Designing a nanobody against an AraC-type domain

The target is an AraC-type arabinose-binding/dimerisation domain-containing protein from Balneolales.

Target sequence: MAVRCEITYPSGDQFPERGILSETVHKNDHTALVVMHLAPGEELNEHTSKFPVWIQTMDGQGVLKTPTEEHEMRPGTWIFLNPSEEHAVYPSGDRILRFALVIMK

Starting nanobody, numbered sequentially: QVQLVESGGGLVQAGGSLRLSCAASGITDEIHDMAWYRQDPGKQRALVARISLSGSTKYDDSVKGRFTISRDNAKNTVHLQMNSLKPEDTAVYYCNAFFSDPYEAYWGQGTQVTVSS

In silico complex, binder last:
Amino acid sequence: MAVRCEITYPSGDQFPERGILSETVHKNDHTALVVMHLAPGEELNEHTSKFPVWIQTMDGQGVLKTPTEEHEMRPGTWIFLNPSEEHAVYPSGDRILRFALVIMK
Amino acid sequence: QVQLVESGGGLVQAGGSLRLSCAASGITDEIHDMAWYRQDPGKQRALVARISLSGSTKYDDSVKGRFTISRDNAKNTVHLQMNSLKPEDTAVYYCNAFFSDPYEAYWGQGTQVTVSS
Repeated sequence: MAVRCEITYPSGDQFPERGILSETVHKNDHTALVVMHLAPGEELNEHTSKFPVWIQTMDGQGVLKTPTEEHEMRPGTWIFLNPSEEHAVYPSGDRILRFALVIMK
Repeated sequence: QVQLVESGGGLVQAGGSLRLSCAASGITDEIHDMAWYRQDPGKQRALVARISLSGSTKYDDSVKGRFTISRDNAKNTVHLQMNSLKPEDTAVYYCNAFFSDPYEAYWGQGTQVTVSS
């Protein structure tokens, strides 16, 4: 019997006043679900993932940049990244940018 | 299992210096960013300094010109040179390591820095 994993994300103030917070909500052999919090003025520098990733913006605003494109991140936006695609994430405005990553292994 | 161990904290007089060190063990992938955060009682952790794998740095405005972050990628260590210390720098300092694959962060246990006037 498959067991559905019930995941609760506390609504408390876990965000850093400055900097970046990464919270792993769930991880197993097939997938990882991570929520990222980027304070205003922070950035997630250019990097790649060895796995395909869906990114959904949960709160705030930002920009995801690749070498050739820029994509607006606003609540509800979904962005898919193929493995090895270089990207960086920049919050815009004065709110924390919060987004979820679904990493497919 | 990734573990971060801080050292170098302590009591120092204003105007003095400390060097914080953090060693990461259990590393299976490259560490994207290493950083130092501080925490004051009753507050959230706040970034003090961050250094990327390529050596790019970011500092909180209150420490620019006084603190220097550096890393040794071969040893997976990060250092914070804290010069011209002020009583306001008193806090618990935490080492942080961020792995962009799979987007995980790890924290050390913290080390107390106390600056007396």

All structures and binding effects here are computed predictions, not measurements.

Problem. The reference is the best design so far, initially the starting nanobody. Its CDR2 residue S56 makes no steady target contact. Is the binder with S56T predicted to be weaker or stronger?

Solution. Neither, so the reference stays. Threonine makes no steady contact either, and its extra methyl group probably has nothing to meet.

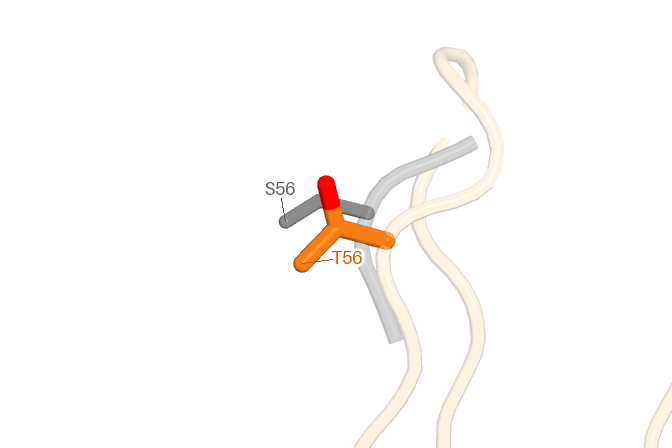
S56T, with no target residue near enough to draw; close-ups show old side chains in gray, new ones in orange and target residues in blue. In every panel, a dashed line is a polar contact in that particular model; the discussion ignores those that don't recur across predictions.

Problem. Binder R50 in CDR2 forms a salt bridge with target E42, D101 in CDR3 rests against target K50, and D29 in CDR1 has no steady partner. Suppose D29R, R50W and D101A were present. Would predicted binding be poorer?

Solution. Yes, and the variant cannot be placed reliably on the target. Two charges facing opposite charges disappear together, so no single change can be blamed.

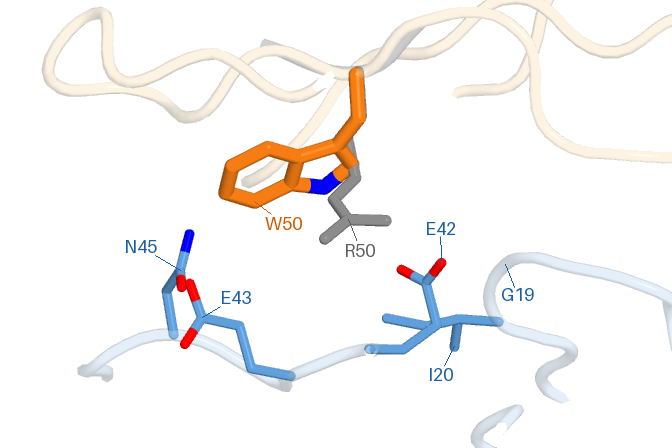
R50W, overlaid on the reference pose, near target E42, E43 and N45.

Problem. Say what R50W alone, replacing the arginine paired with target E42, does to predicted affinity.

Solution. It lowers it, and no dependable binding arrangement emerges. Tryptophan is bulky and neutral, so the likely cost is the salt bridge.

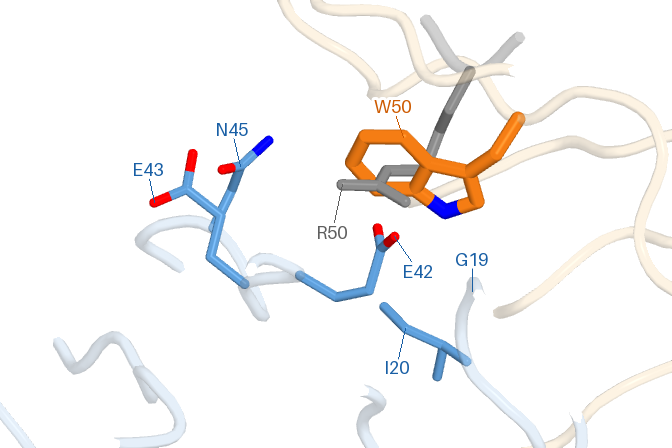
R50W near target I20, E42 and N45.

Problem. Binder S100 in CDR3 lies against target H47, while R50 pairs with target E42. Is the binder with R50H and S100H modelled as weaker or stronger?

Solution. Weaker, with its position uncertain. Histidine is shorter than arginine and mostly uncharged, making it an unlikely partner for E42. The effect of S100H cannot be separated.

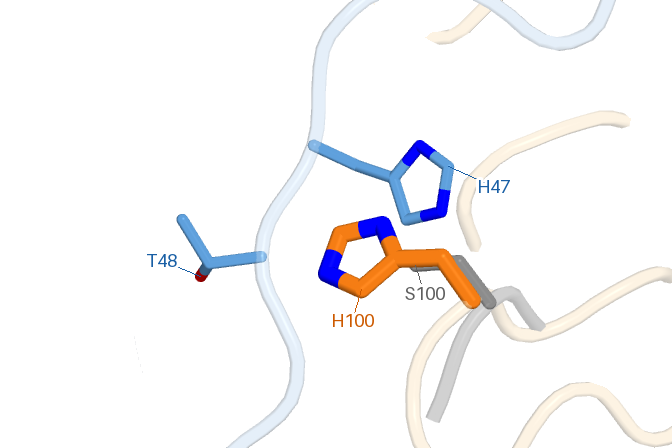
S100H beside target H47 and T48.

Problem. Suppose D29E, R50N and D101L were present, altering the uncontacted D29 and the binder residues facing target E42 and K50. Would poorer binding be expected?

Solution. Yes, again without a trustworthy model of the complex. Neutral asparagine cannot form the salt bridge, which may be enough, though leucine also removes a negative charge near target K50.

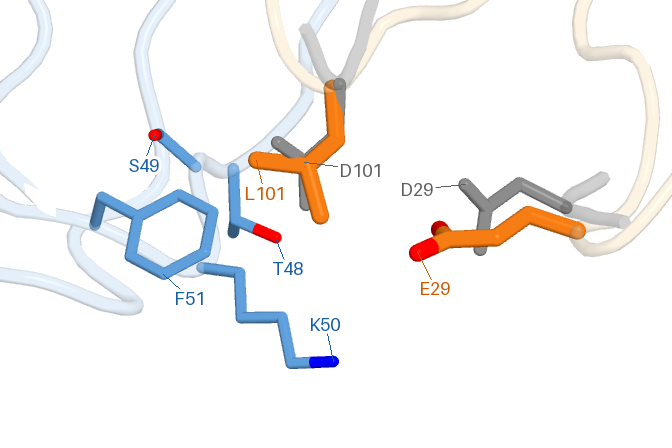
D101L and D29E near target S49, K50 and F51.

Problem. Binder D33 in CDR1 has no steady contact, whereas R50 has target E42. What do D33L and R50H do to computed affinity?

Solution. They lower it and leave the binding geometry unresolved. Every replacement of R50 has fared worse, suggesting that its long, positive side chain matters.

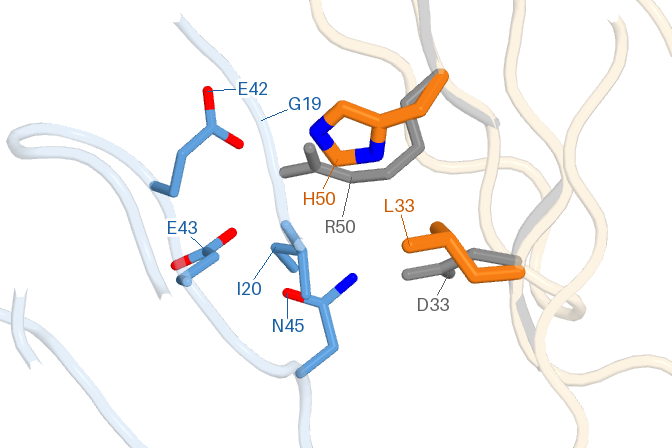
R50H and D33L, overlaid on the reference pose, near target E42 and N45.

Problem. Binder E104 in CDR3 forms a salt bridge with target K27, S100 touches target H47, and D33 has no steady partner. Is the binder with D33H, S100H and E104Y predicted to be weaker or stronger?

Solution. Weaker, with no reliable placement. Tyrosine gives up the charge that complements K27 and histidine may crowd H47, but neither explanation is tested alone.

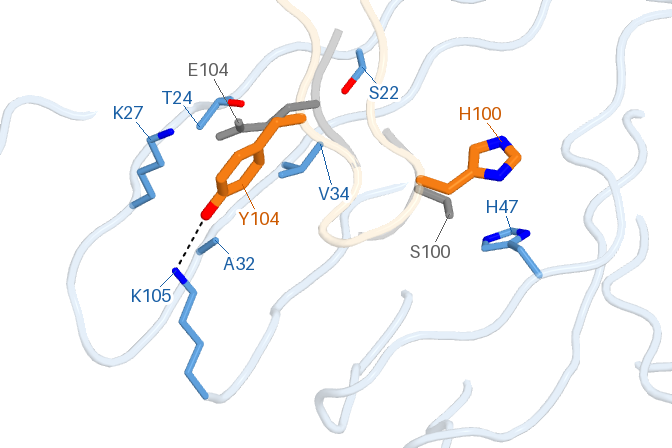
E104Y and S100H near target T24, K27 and H47.

Problem. Binder S52 in CDR2 makes no steady contact, and S100 meets target H47. Suppose S52N and S100T were present. Would modelled binding be poorer?

Solution. Yes, and the docking is uncertain, so the starting design remains the reference. Position 100 may have little room for a branched side chain, although S52N could equally be responsible.

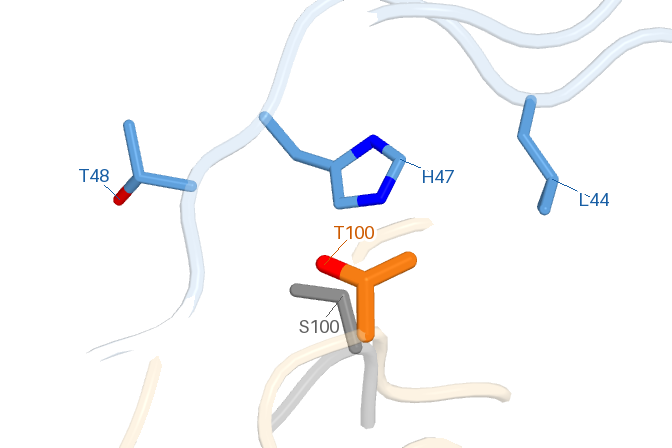
S100T near target L44, H47 and T48.

Problem. In CDR3, F98 touches target S22, M36 and L44. Binder Y103 contacts target V34, H47, S49, L101 and I103, and hydrogen-bonds to H47, H87 and, through its backbone, S22. Say what F98L and Y103N do to predicted affinity.

Solution. They raise it, and this variant becomes the reference. L98 touches target M36, while N103 keeps the backbone bond to S22 and meets M36 and L101. Binder D101 shifts from target K50 to a hydrogen bond with S49, and P102 reaches target A32. Smaller side chains may let the loop settle differently, but the contacts do not clearly explain the gain.

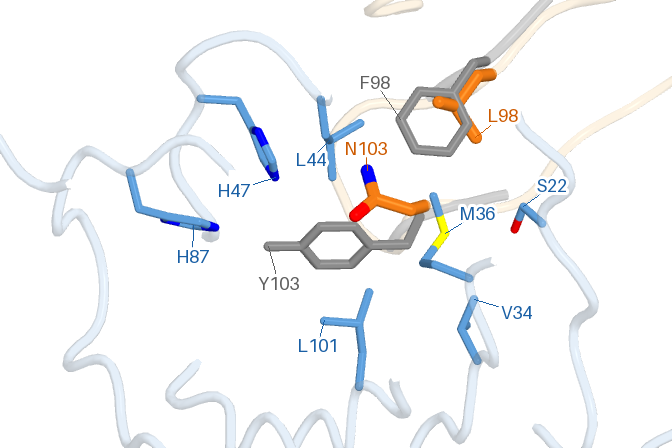
Y103N and F98L among target S22, M36, H47 and L101.

Problem. Binder A105 in CDR3 only grazes target S22. Is the binder with A105M expected to be weaker or stronger?

Solution. Stronger, and the change is carried forward. Methionine lies along target I20, L21 and S22, although binder L98 loosens its contact with M36. The long, flexible side chain probably covers a largely hydrophobic stretch of strand that alanine cannot reach.

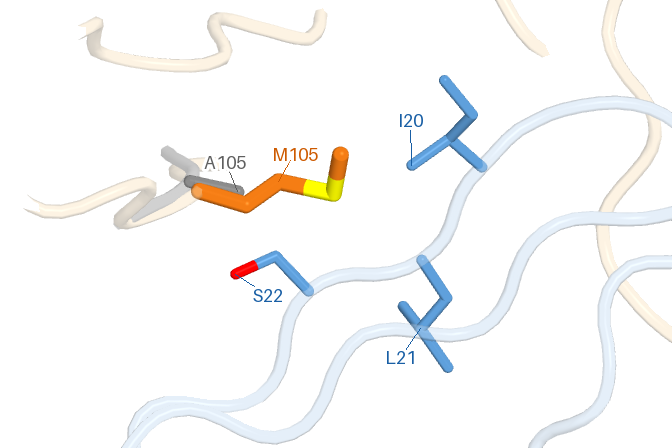
A105M beside target I20, L21 and S22.

Problem. Binder L98 now only brushes target S22, M36 and L44. N103 touches target M36 and L101 and bonds to S22 and H47, while M105 covers target I20, L21 and S22. Suppose L98F, N103Y and M105I were present. Would predicted binding be poorer?

Solution. Yes, much poorer, with no credible placement, so the reference stays. Both aromatic rings are present in the starting design, which casts suspicion on isoleucine or on the combination.

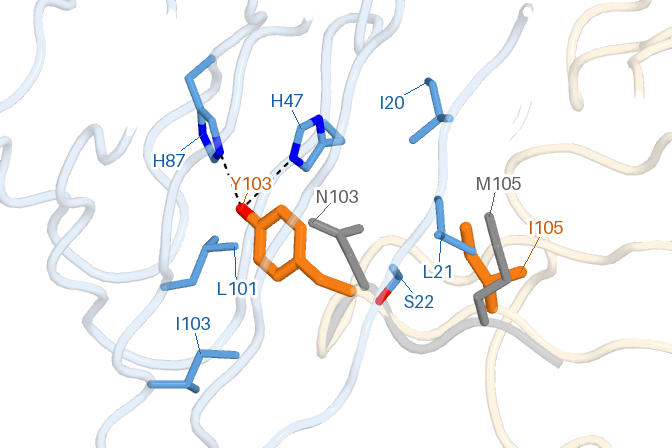
N103Y and M105I near target I20, L21, S22 and H47.

Problem. Binder M34 in CDR1 has no steady contact, L98 lightly touches target S22, M36 and L44, and P102 in CDR3 meets target A32. What do M34Y, L98F and P102V do to computed affinity?

Solution. They raise it, and all three enter the reference. F98 nestles against target I20, M36 and L44, V102 meets target K50 and F51, and binder D101 gains a backbone-to-backbone hydrogen bond with K50. Y34 makes no steady contact, binder H32 leaves target H47, and binder K58 loses target G41 and E42. Better hydrophobic packing and a loop freed from proline's constraint are plausible reasons, but no change is isolated.

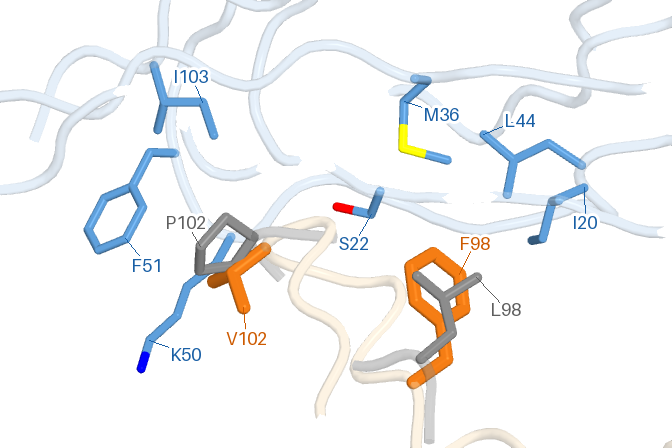
L98F and P102V near target I20, M36, L44, K50 and F51.

Problem. Binder M105 spans target I20, L21 and S22. Is the binder with M105I alone predicted to be weaker or stronger?

Solution. Much weaker, so methionine stays. Of those partners, isoleucine retains only S22. Binder F98 loses target I20, A46 loses target R18, and N103 trades target M36 for L101. Both side chains are hydrophobic, so shape is the likely issue: isoleucine branches next to the backbone and may disturb its neighbours.

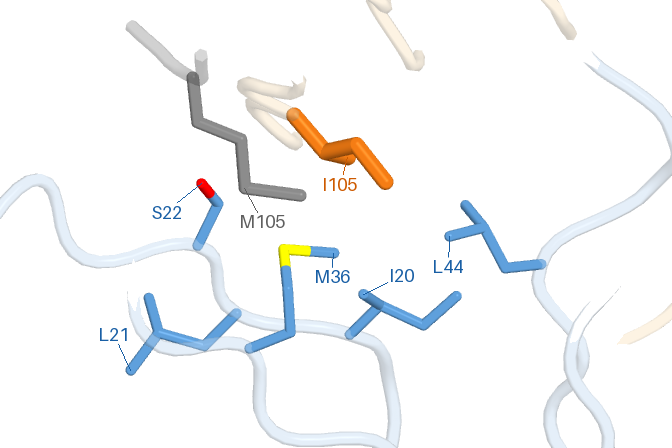
M105I near target I20, L21 and S22.

Problem. Binder N103 touches target M36 and bonds through its backbone to target S22. Suppose N103H were present. Would modelled binding be poorer?

Solution. No, about as good as before, and the reference keeps asparagine. Histidine preserves the backbone bond, hydrogen-bonds to target H47 and touches L101 in place of M36. Binder F98 gains target S22, while D101 loses packing against target K50. These exchanges appear to balance.

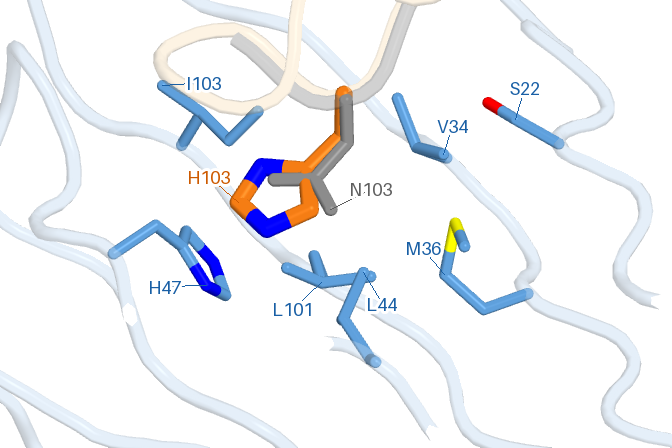
N103H among target S22, M36, H47 and L101.

Problem. With binder N103 meeting target S22 and M36, and M105 covering target I20, L21 and S22, what do N103Y and M105I together do to predicted affinity?

Solution. They lower it sharply, and neither is kept. Tyrosine retains the S22 bond, touches target L44, H47, L101 and I103, and hydrogen-bonds to H47 and H87. Isoleucine reaches all of methionine's partners this time, so lost reach cannot fully explain its poor showing. Binder F98 loses target I20 and M36, and the hydrogen bonds of S100 and D101 rearrange. M105I is very costly alone, and the recurring loss of the F98 contact with I20 suggests that it unsettles nearby packing.

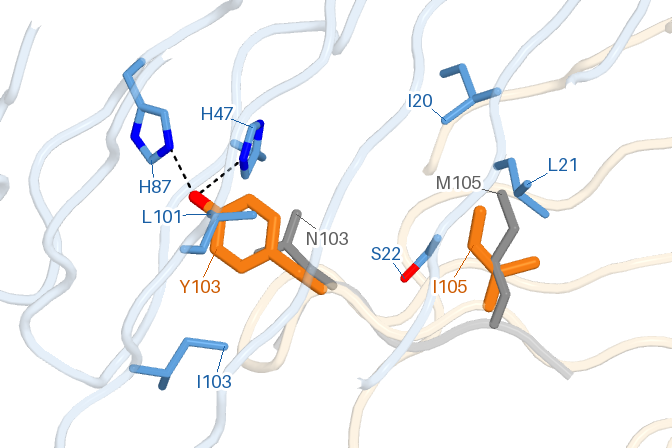
N103Y and M105I near target I20, L21, S22, H47 and H87.

Problem. Binder D29 in CDR1 only skims target K50. Is the binder with D29N expected to be weaker or stronger?

Solution. Neither, so D29 stays. Asparagine makes the same faint contact, suggesting that charge matters little at this edge.

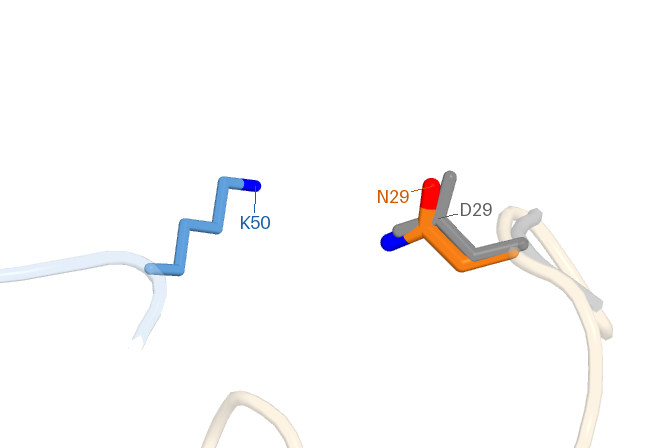
D29N near target K50.

The best design overall is the last reference, which differs from the start by M34Y, P102V, Y103N and A105M. It is predicted to bind far better than the start, with moderate confidence in the modelled interface.

Final sequence: QVQLVESGGGLVQAGGSLRLSCAASGITDEIHDYAWYRQDPGKQRALVARISLSGSTKYDDSVKGRFTISRDNAKNTVHLQMNSLKPEDTAVYYCNAFFSDVNEMYWGQGTQVTVSS

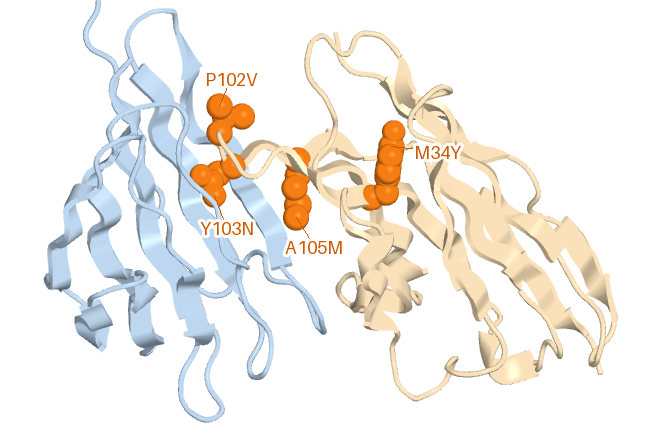
The final complex, with the target in pale blue, the binder in pale orange and side chains that differ from the start as orange spheres.

Against this target, the predictions favor hydrophobic CDR3 side chains of suitable shape: a flexible methionine at 105 along target I20, L21 and S22 and, with less direct evidence, F98 against target I20, M36 and L44 and V102 against target K50 and F51. Binder position 103 keeps a backbone bond to target S22 and accepts polar asparagine or histidine about equally.

They also favor keeping the positive R50 opposite target E42 and, more tentatively, the negative E104 and D101 near target K27 and K50, with a small serine at 100 beside target H47. In the framework, Y37, R45 and L47 hydrogen-bond to target I20, E17 and R18 respectively, and D60 forms a salt bridge with R18, though none of these positions is varied. Conservative changes at binder positions 29 and 56 offer little. The changes the predictions most clearly disfavor are replacing R50 and putting isoleucine at 105.